One arginine stands out on this stretch of GrpE, the nucleotide exchange factor from Actinomycetes. It is the only helical residue in a site otherwise built from strands and a loop, and it brings positive charge to a surface rich in greasy side chains. GrpE helps the chaperone DnaK release its nucleotide. The binder here is a minibinder of 64 residues, folded into four helices.

Everything below, from the structures to the effects of each edit, is a computed prediction, and no experiment stands behind it.

Target sequence: MNVLASLRQRRFPAEFRIAPPGPVPDEVPEPPAVAPVPADPSDLSDRDLCEIVTQLWRTTRKIDDRGGAADVPRNQRQANRHLRQAWDRLAEAGIRVKDYDGARFDPGLDLEVIAYQEEPGVVGQTVLETVRPAVVRGGRRIQAPQVIVAIPTKETAHGDLP

Starting binder sequence: MSRRLRELIRRIIDKIEDPRKKRRVEYKIKRYLERNGEDKLINLLEYLEDKSVETILEIIMSLG

Modelled complex:
């Protein structure tokens, strides 16, 4: 029995330091709820970036639809240059947008279809128009595109098999 | 339903003169909202805003 008691004392080497007597809370408060660290205010979230870039893309398309540069007043030509520079800076930051206008529709493209429209002369399903672009940030897609898909009319759908 | 979406729906409906077509469009929009959510409907209606009434009717009436 005494030999075992001696071995117990040897099991407490000096490296088992007793912490100096300091203020030890008498009551341990509940740990604070784990809150996510707030995003750095200077960083754009993916959601905010997609909203901004989508509106910029829509603006760009509206300007392009109005006509060529020869018909555009000087002030608007300057605005178009600034818009192009903004796109260049986004591209340098790894932000890419993509539309699918005119592409053959393929379920593997991971497109969100918001409507189908019968179009004369369409043989297979084709993207008629991109309503919301794909947005890629640093190689990662952060927004799926939304599209209108053209489909064959009844007159053309019957004979479109190979 | 958000204020933006309500205003979009009103603007689209106001382009349609025929009361029967208005009611059919309202029904189709309601069904689309239930199946697809607000984000898709907002984007569809914004796409339609600059289209002819004929195109608006064609697309909306073809909704499932």
């Amino acid at each position: 029995m005494n030999v075992l008691a001696s071995l117990r004392q040897r099991r407490f080497p000096a490296e088992f330091r007793i912490a100096p007597p300091g203020p030890v809370p008498d009551e341990v408060p509940e740990p604070p709820a784990v809150a996510p660290v707030p995003a750095d205010p200077s960083d754009l979230s993916d959601r905010d970036l997609c909203e901004i870039v989508t509106q910029l893309w829509r603006t760009t398309r509206k300007i392009d639809d109005r006509g060529g540069a020869a018909d555009v007043p000087r002030n608007q030509r300057q605005a178009n240059r600034h818009l192009r520079q903004a796109w260049d800076r986004l591209a340098e930051a790894g932000i890419r947008v993509k539309d699918y206008d005119g592409a053959r529709f393929d379920p593997g493209l991971d497109l969100e279809v918001i409507a189908y429209q019968e179009e004369p002369g369409v043989v297979g399903q084709t993207v008629l128009e991109t309503v919301r672009p794909a947005v890629v940030r640093g190689g990662r897609r952060i927004q799926a595109p939304q599209v209108i898909v053209a489909i064959p009319t009844k007159e053309t759908a019957h004979g479109d098999l190979p | 339903m958000s204020r933006r979406l309500r205003e979009l729906i009103r603007r689209i409906i106001d382009k349609i003169e025929d009361p029967r077509k208005k009611r059919r469009v309202e029904y189709k929009i309601k069904r689309y909202l239930e199946r697809n959510g607000e984000d898709k409907l907002i984007n569809l209606l914004e796409y339609l805003e600059d289209k002819s009434v004929e195109t608006i009717l064609e697309i909306i009436m073809s909704l499932g």

The arginine is R58 of the target. Around it lie the target's loop residues E112, V113 and I114, and strand residues that include Q117, E118, E129, V131, R132, Q146 and I148. The starting binder meets them mostly through its third helix, where D39, K40, N43, L44, E46 and Y47 sit. Y32 on helix 2 and I59 on helix 4 add support. Each variant below is compared with the template, the best design so far.

### K40→I on helix 3

What happens when the binder's K40, a long charged residue, becomes a greasy isoleucine? The predicted effect is negative, and the template stays as it is. K40 lies against the target's E112 and I114, while I40 keeps only I114. Nearby, the binder's D39 also loses its salt bridge with R132 and its H-bond to Q146, though Y47 gains an H-bond to E129. A likely reason is charge: isoleucine cannot attract the acidic E112 as lysine can.

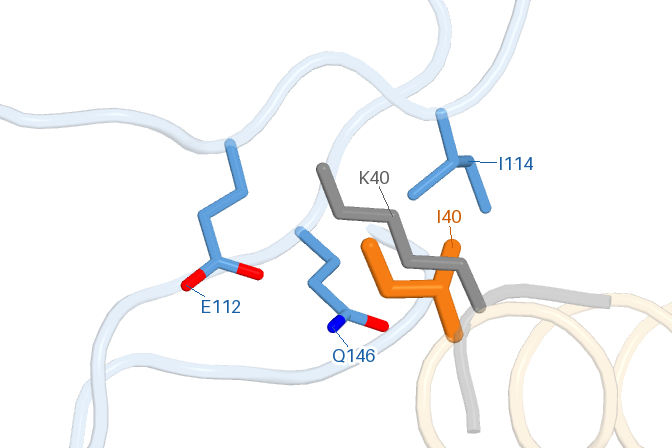
The K40→I edit beside target residues E112, I114 and Q146, with the old side chain in gray, the new one in orange and the target in blue. The close-ups each come from a single predicted structure, whose polar contacts are dashed; the discussion ignores those that don't recur across predictions.

### N43→T, L44→M, D50→N and L63→V

Can four modest swaps, two on helix 3 and two in loops, improve the fit together? The predicted effect of N43→T, L44→M, D50→N and L63→V is negative, so the template is unchanged. The binder's N43 H-bonds to both R58 and Q146 of the target. T43 keeps the Q146 bond and touches I114 and V131, but it loses R58. M44 still rests on I114, N50 gives up a salt bridge with K62, and V63 gains contact with A115. The lost polar contacts may outweigh the new greasy ones, but the edits came together and none can be blamed alone.

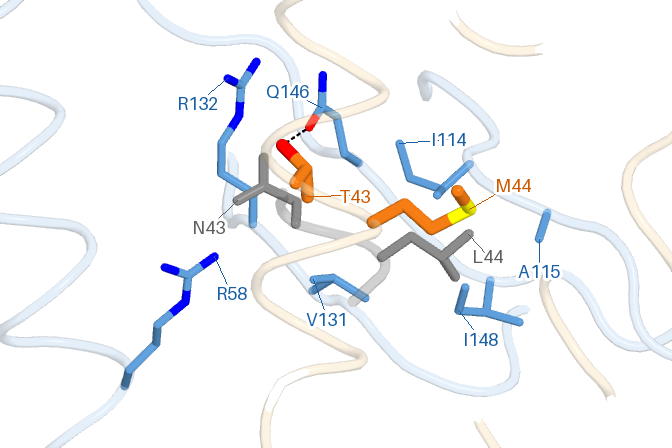
The N43→T and L44→M edits, with target residues R58, I114, V131 and Q146 among those drawn.

### S62→M on helix 4

Does a small polar residue near the end of helix 4 do better as a long greasy one? For S62→M the predicted effect is positive, and the variant becomes the new template. The binder's S62 makes only marginal contact with the target's Y116, whereas M62 lies against E118. The simplest inference is size: methionine covers target surface that serine is too short to reach.

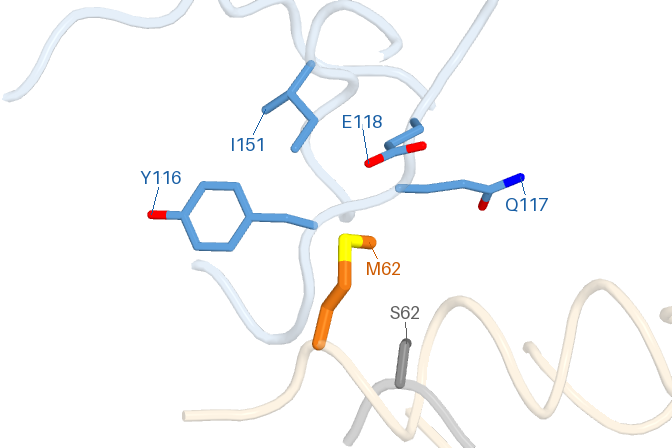
The S62→M edit near target residues Y116, Q117, E118 and I151.

### K40→I beside M62

Does K40→I behave differently now that the template carries M62? The predicted effect is strongly negative, and the template holds. As before, the binder's lysine touches E112 and I114 of the target, and isoleucine keeps I114 alone. The loss of a positive charge beside the acidic E112 again fits the result, although it does not explain why the drop is larger this time.

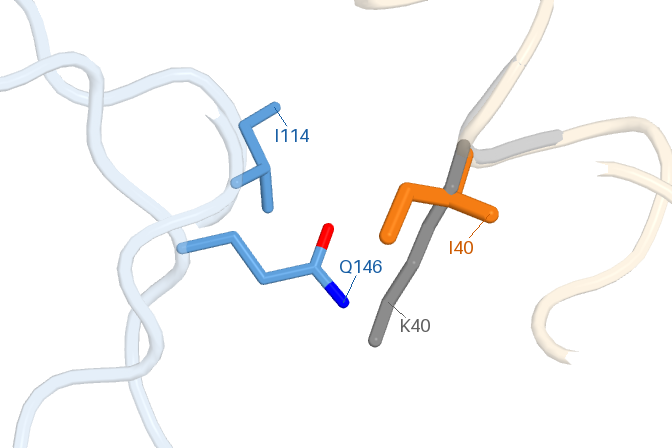
The K40→I edit with target residues I114 and Q146, the old binder laid onto the new pose.

### N36→R on helix 2

Could a longer, charged side chain on helix 2 find a partner on the target? With N36→R the predicted effect is strongly negative, leaving the template in place. The binder's N36 has no lasting contact with the target, so nothing obvious is given up. For R36, however, the prediction offers no placement that can be trusted. The contacts therefore leave the result unexplained.

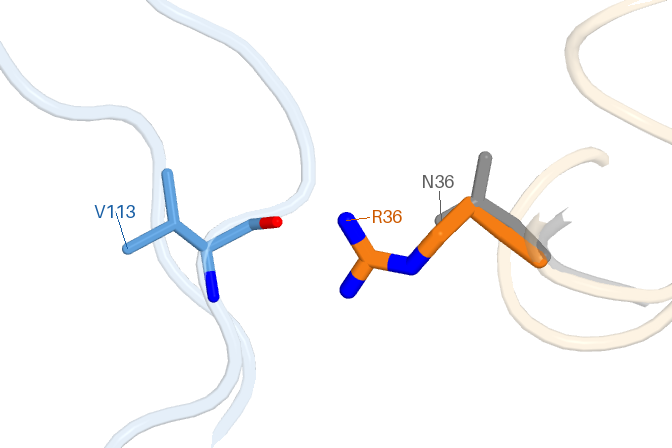
The N36→R edit near target residue V113, the variant laid onto the earlier design's pose.

### E58→Y on helix 4

What if an acidic residue on helix 4 becomes a large aromatic one? The predicted effect of E58→Y is strongly negative, and the template does not change. The binder's E58 makes no lasting contact with the target, while Y58 both H-bonds to E118 and lies against it. On contacts alone this looks like a gain, so they do not account for the outcome. It is a useful reminder that an added contact is not always an added benefit.

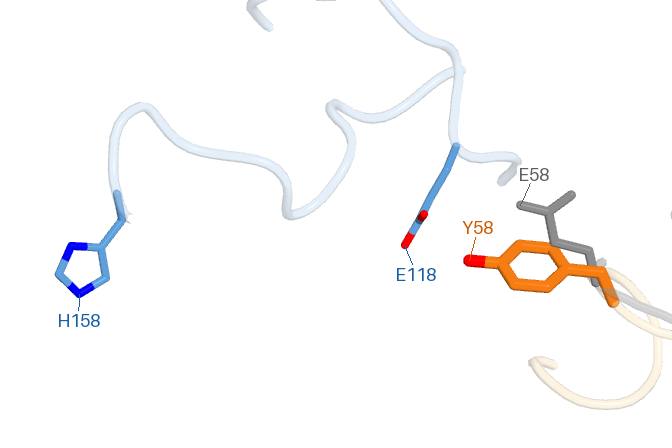
The E58→Y edit near target residues E118 and H158.

### Y47→F on helix 3

How much does one hydroxyl group matter? Y47→F removes it and keeps the ring, and the predicted effect is strongly negative, so the template remains. Both side chains lie against the target's E129, V131 and I148. What goes missing is the H-bond from the binder's Y47 to Q117. Since this edit stands alone and the packing survives, the lost H-bond is the likeliest cause.

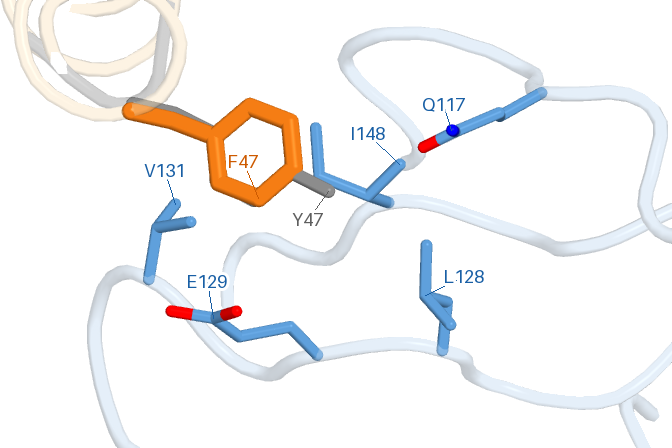
The Y47→F edit among target residues Q117, L128, E129, V131 and I148.

### K28→E, Y47→E, D50→P and E58→D

Does the design tolerate a broader change, with K28→E on helix 2, Y47→E on helix 3, D50→P in a loop and E58→D on helix 4? The predicted effect is strongly negative, and the template is kept. Of the original four, only the binder's Y47 has substantial target contacts: Q117, E129, V131 and I148. None of the new residues receives a reliable placement. Putting an acid where a tyrosine meets greasy V131 and I148, with acidic E129 close by, probably hurts, but the other three edits may contribute too.

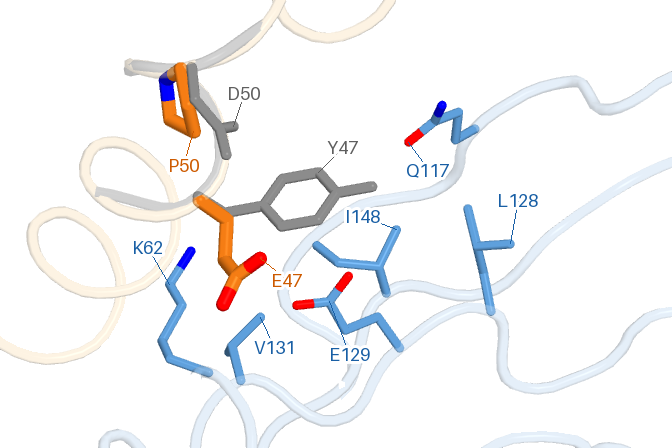
The Y47→E and D50→P edits with target residues K62, Q117, E129, V131 and I148 among those drawn, the variant laid onto the earlier design's pose.

### Y47→K on helix 3

Would a positive charge at position 47 make use of the target's E129? For Y47→K the predicted effect is strongly negative, and the template stands. The binder's tyrosine H-bonds to Q117 and covers E129, V131 and I148, but the lysine has no dependable pose. Lysine lacks an aromatic ring to lay against V131 and I148, and a possible attraction to E129 does not seem to make up for that.

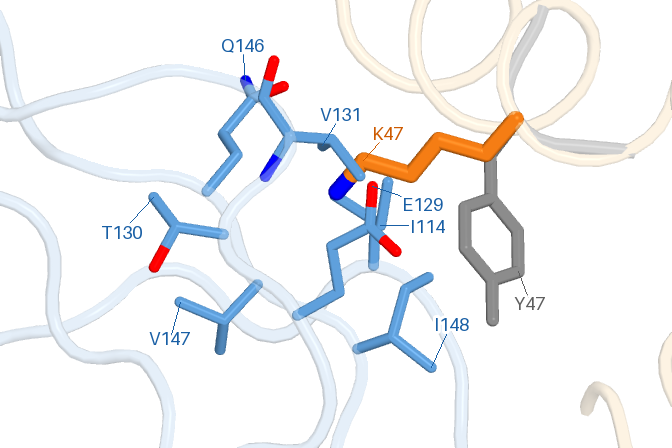
The Y47→K edit near target residues E129, V131, Q146 and I148, among others, the variant laid onto the earlier design's pose.

### G64→P at the C-terminus

Can the very last residue of the binder matter? With G64→P the predicted effect is positive, and this variant becomes the template. Neither the glycine nor the proline makes lasting contact with the target. The interface offers no explanation, and any story about the chain end would be guesswork.

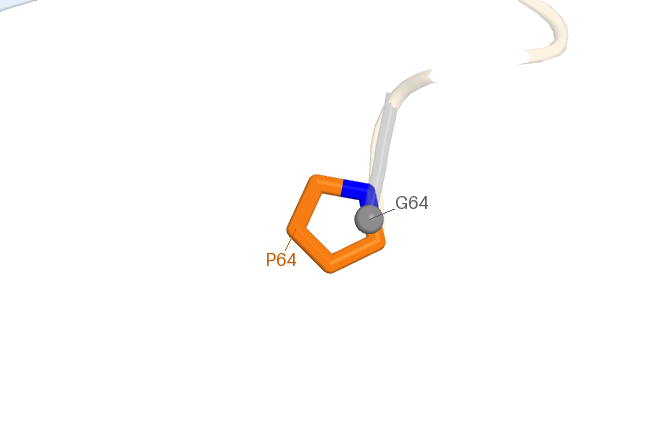
The G64→P edit at the end of the binder, with no target residue close enough to be drawn.

### R3→E, D14→K, N43→D and P64→F

What if two charges flip on helix 1 (R3→E and D14→K) while N43→D changes helix 3 and P64→F changes the chain end? The predicted effect is strongly negative, and the template is retained. Only the binder's N43 touches the target beforehand, through H-bonds to R58 and Q146. Afterwards, no edited residue has a trustworthy position. Losing the asparagine's paired H-bonds is a plausible part of the problem, but the four edits cannot be separated.

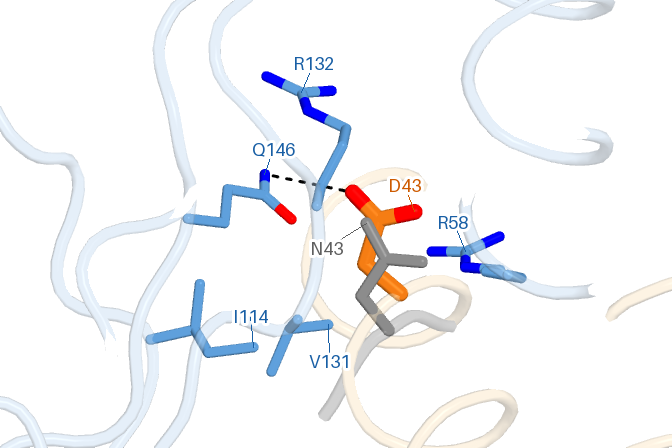
The N43→D edit with target residues R58, I114, V131, R132 and Q146.

### I60→L on helix 4

Does it matter which of two similar greasy residues sits at position 60? The predicted effect of I60→L is negative, so the template carries on unaltered. Neither side chain has a lasting contact with the target. Elsewhere, the binder's R4 now comes close to the target's R58, placing two positive charges near each other. That repulsion may contribute, though it is thin evidence for a cause.

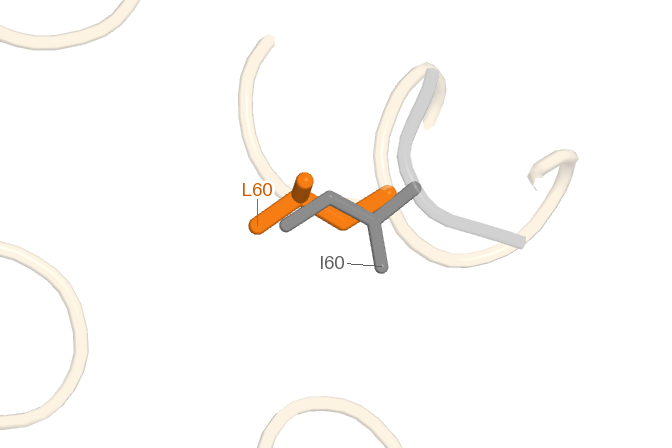
The I60→L edit on helix 4, with no target residue close enough to be drawn.

### K40→H on helix 3

Can histidine stand in for lysine at position 40? With K40→H the predicted effect is negative, and the template persists. In the current template, the binder's K40 lies against the target's I114. H40 keeps that contact and adds an H-bond to E112. The contact list looks richer, not poorer, so it does not explain the decline.

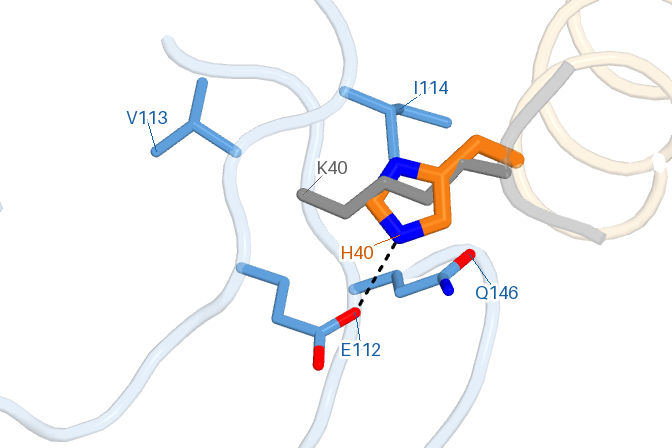
The K40→H edit near target residues E112, V113, I114 and Q146.

### E46→R on helix 3

What does reversing the charge at position 46 do? The predicted effect of E46→R is strongly negative, and the template is not replaced. In the starting design, the binder's E46 forms a salt bridge with the target's R58; in the current template it has no lasting contact. R46 has no reliable pose. The likely trouble is repulsion, since the edit brings a second positive charge into the neighborhood of R58.

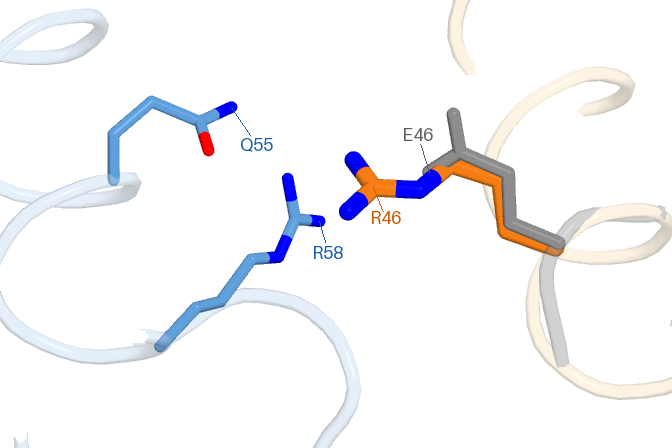
The E46→R edit near target residues Q55 and R58, the variant laid onto the earlier design's pose.

### Y32→D on helix 2

Can a short acid replace the tyrosine on helix 2? For Y32→D the predicted effect is strongly negative, and the template endures. The binder's Y32 H-bonds to the backbone of the target's I114, and D32 makes no lasting contact at all. L44 does pick up contact with I114, but this does not rescue the design. Aspartate is probably too short to replace the tyrosine's reach.

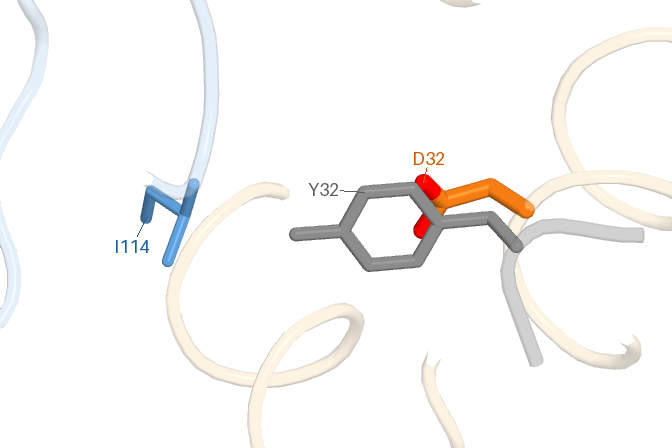
The Y32→D edit near target residue I114.

### Y47→Q on helix 3

If position 47 needs an H-bond, will glutamine do? With Y47→Q the predicted effect is strongly negative, leaving the template as it was. The binder's tyrosine combines an H-bond to Q117 with contact across E129, V131 and I148. Glutamine could H-bond in principle, but it has no dependable placement here. Its lack of an aromatic ring is the likely weakness.

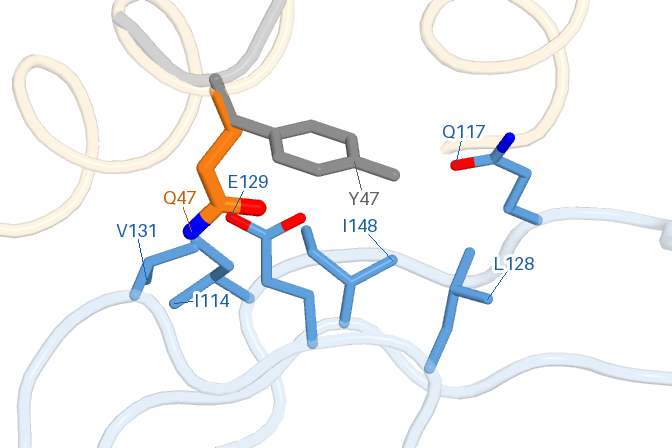
The Y47→Q edit among target residues I114, Q117, E129, V131 and I148, the variant laid onto the earlier design's pose.

### K40→E on helix 3

What if position 40 carries a negative charge instead of a positive one? K40→E has a strongly negative predicted effect, and the template stays put. The binder's K40 rests against the target's I114, while E40 has no trustworthy pose. Here the chemistry is suggestive: glutamate would face the acidic E112, and like charges repel.

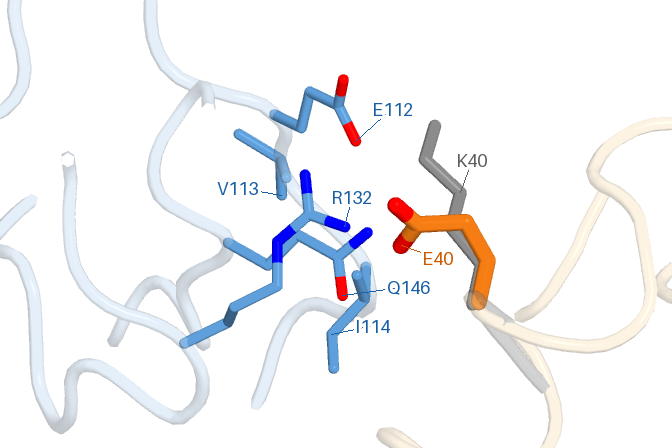
The K40→E edit near target residues E112, V113, I114, R132 and Q146, the variant laid onto the earlier design's pose.

### R4→E, N36→R, K40→I and E58→N

How do R4→E on helix 1, N36→R on helix 2, K40→I on helix 3 and E58→N on helix 4 behave as a set? The predicted effect is positive, and the variant becomes the template. R36 now H-bonds to the backbone of the target's V113, where N36 had no lasting contact. I40 touches both I114 and Q146, N58 only grazes E118, and E4 stays clear of the target. The new H-bond from R36 may help, but N36→R and K40→I each have a negative predicted effect when tried alone in earlier templates. The benefit belongs to the set, and no single edit can claim it.

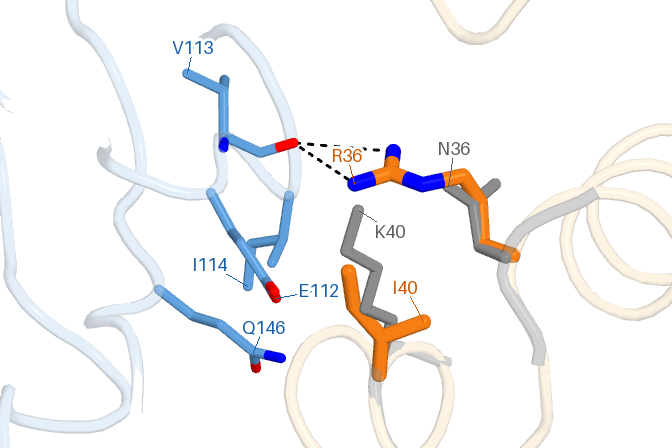
The K40→I and N36→R edits with target residues E112, V113, I114 and Q146.

### The final design and what this target wants

This last variant is the overall best, and its predicted improvement over the starting design is large.

Final binder sequence: MSRELRELIRRIIDKIEDPRKKRRVEYKIKRYLERRGEDILINLLEYLEDKSVETILNIIMMLP

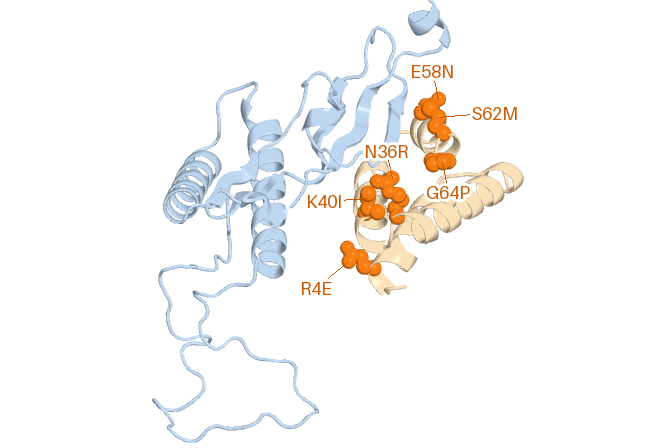
The whole final complex, with the target in pale blue, the binder in pale orange and the side chains that differ from the start as orange spheres.

The predictions favor a tyrosine at binder position 47 above all. It needs both its ring, against the target's E129, V131 and I148, and its hydroxyl, for Q117: phenylalanine, lysine and glutamine all fail there singly. Y32 also looks worth keeping for its H-bond to the I114 backbone, at least over aspartate. N43 bonds to R58 and Q146, and both variants that replace it do worse, though always alongside other edits.

Near E118, position 62 favors a long greasy side chain over serine. Position 40 depends on its surroundings: isoleucine fails alone but is carried forward with R36, E4 and N58, while glutamate and histidine both fall short. An arginine at position 36 likewise succeeds only in that company.

What to avoid is mostly misplaced charge, such as an added positive charge near R58 or a negative one facing E112. Extra contacts are no guarantee either, as tyrosine at position 58 shows. Proline at position 64 helps without touching the target, for reasons the interface does not reveal.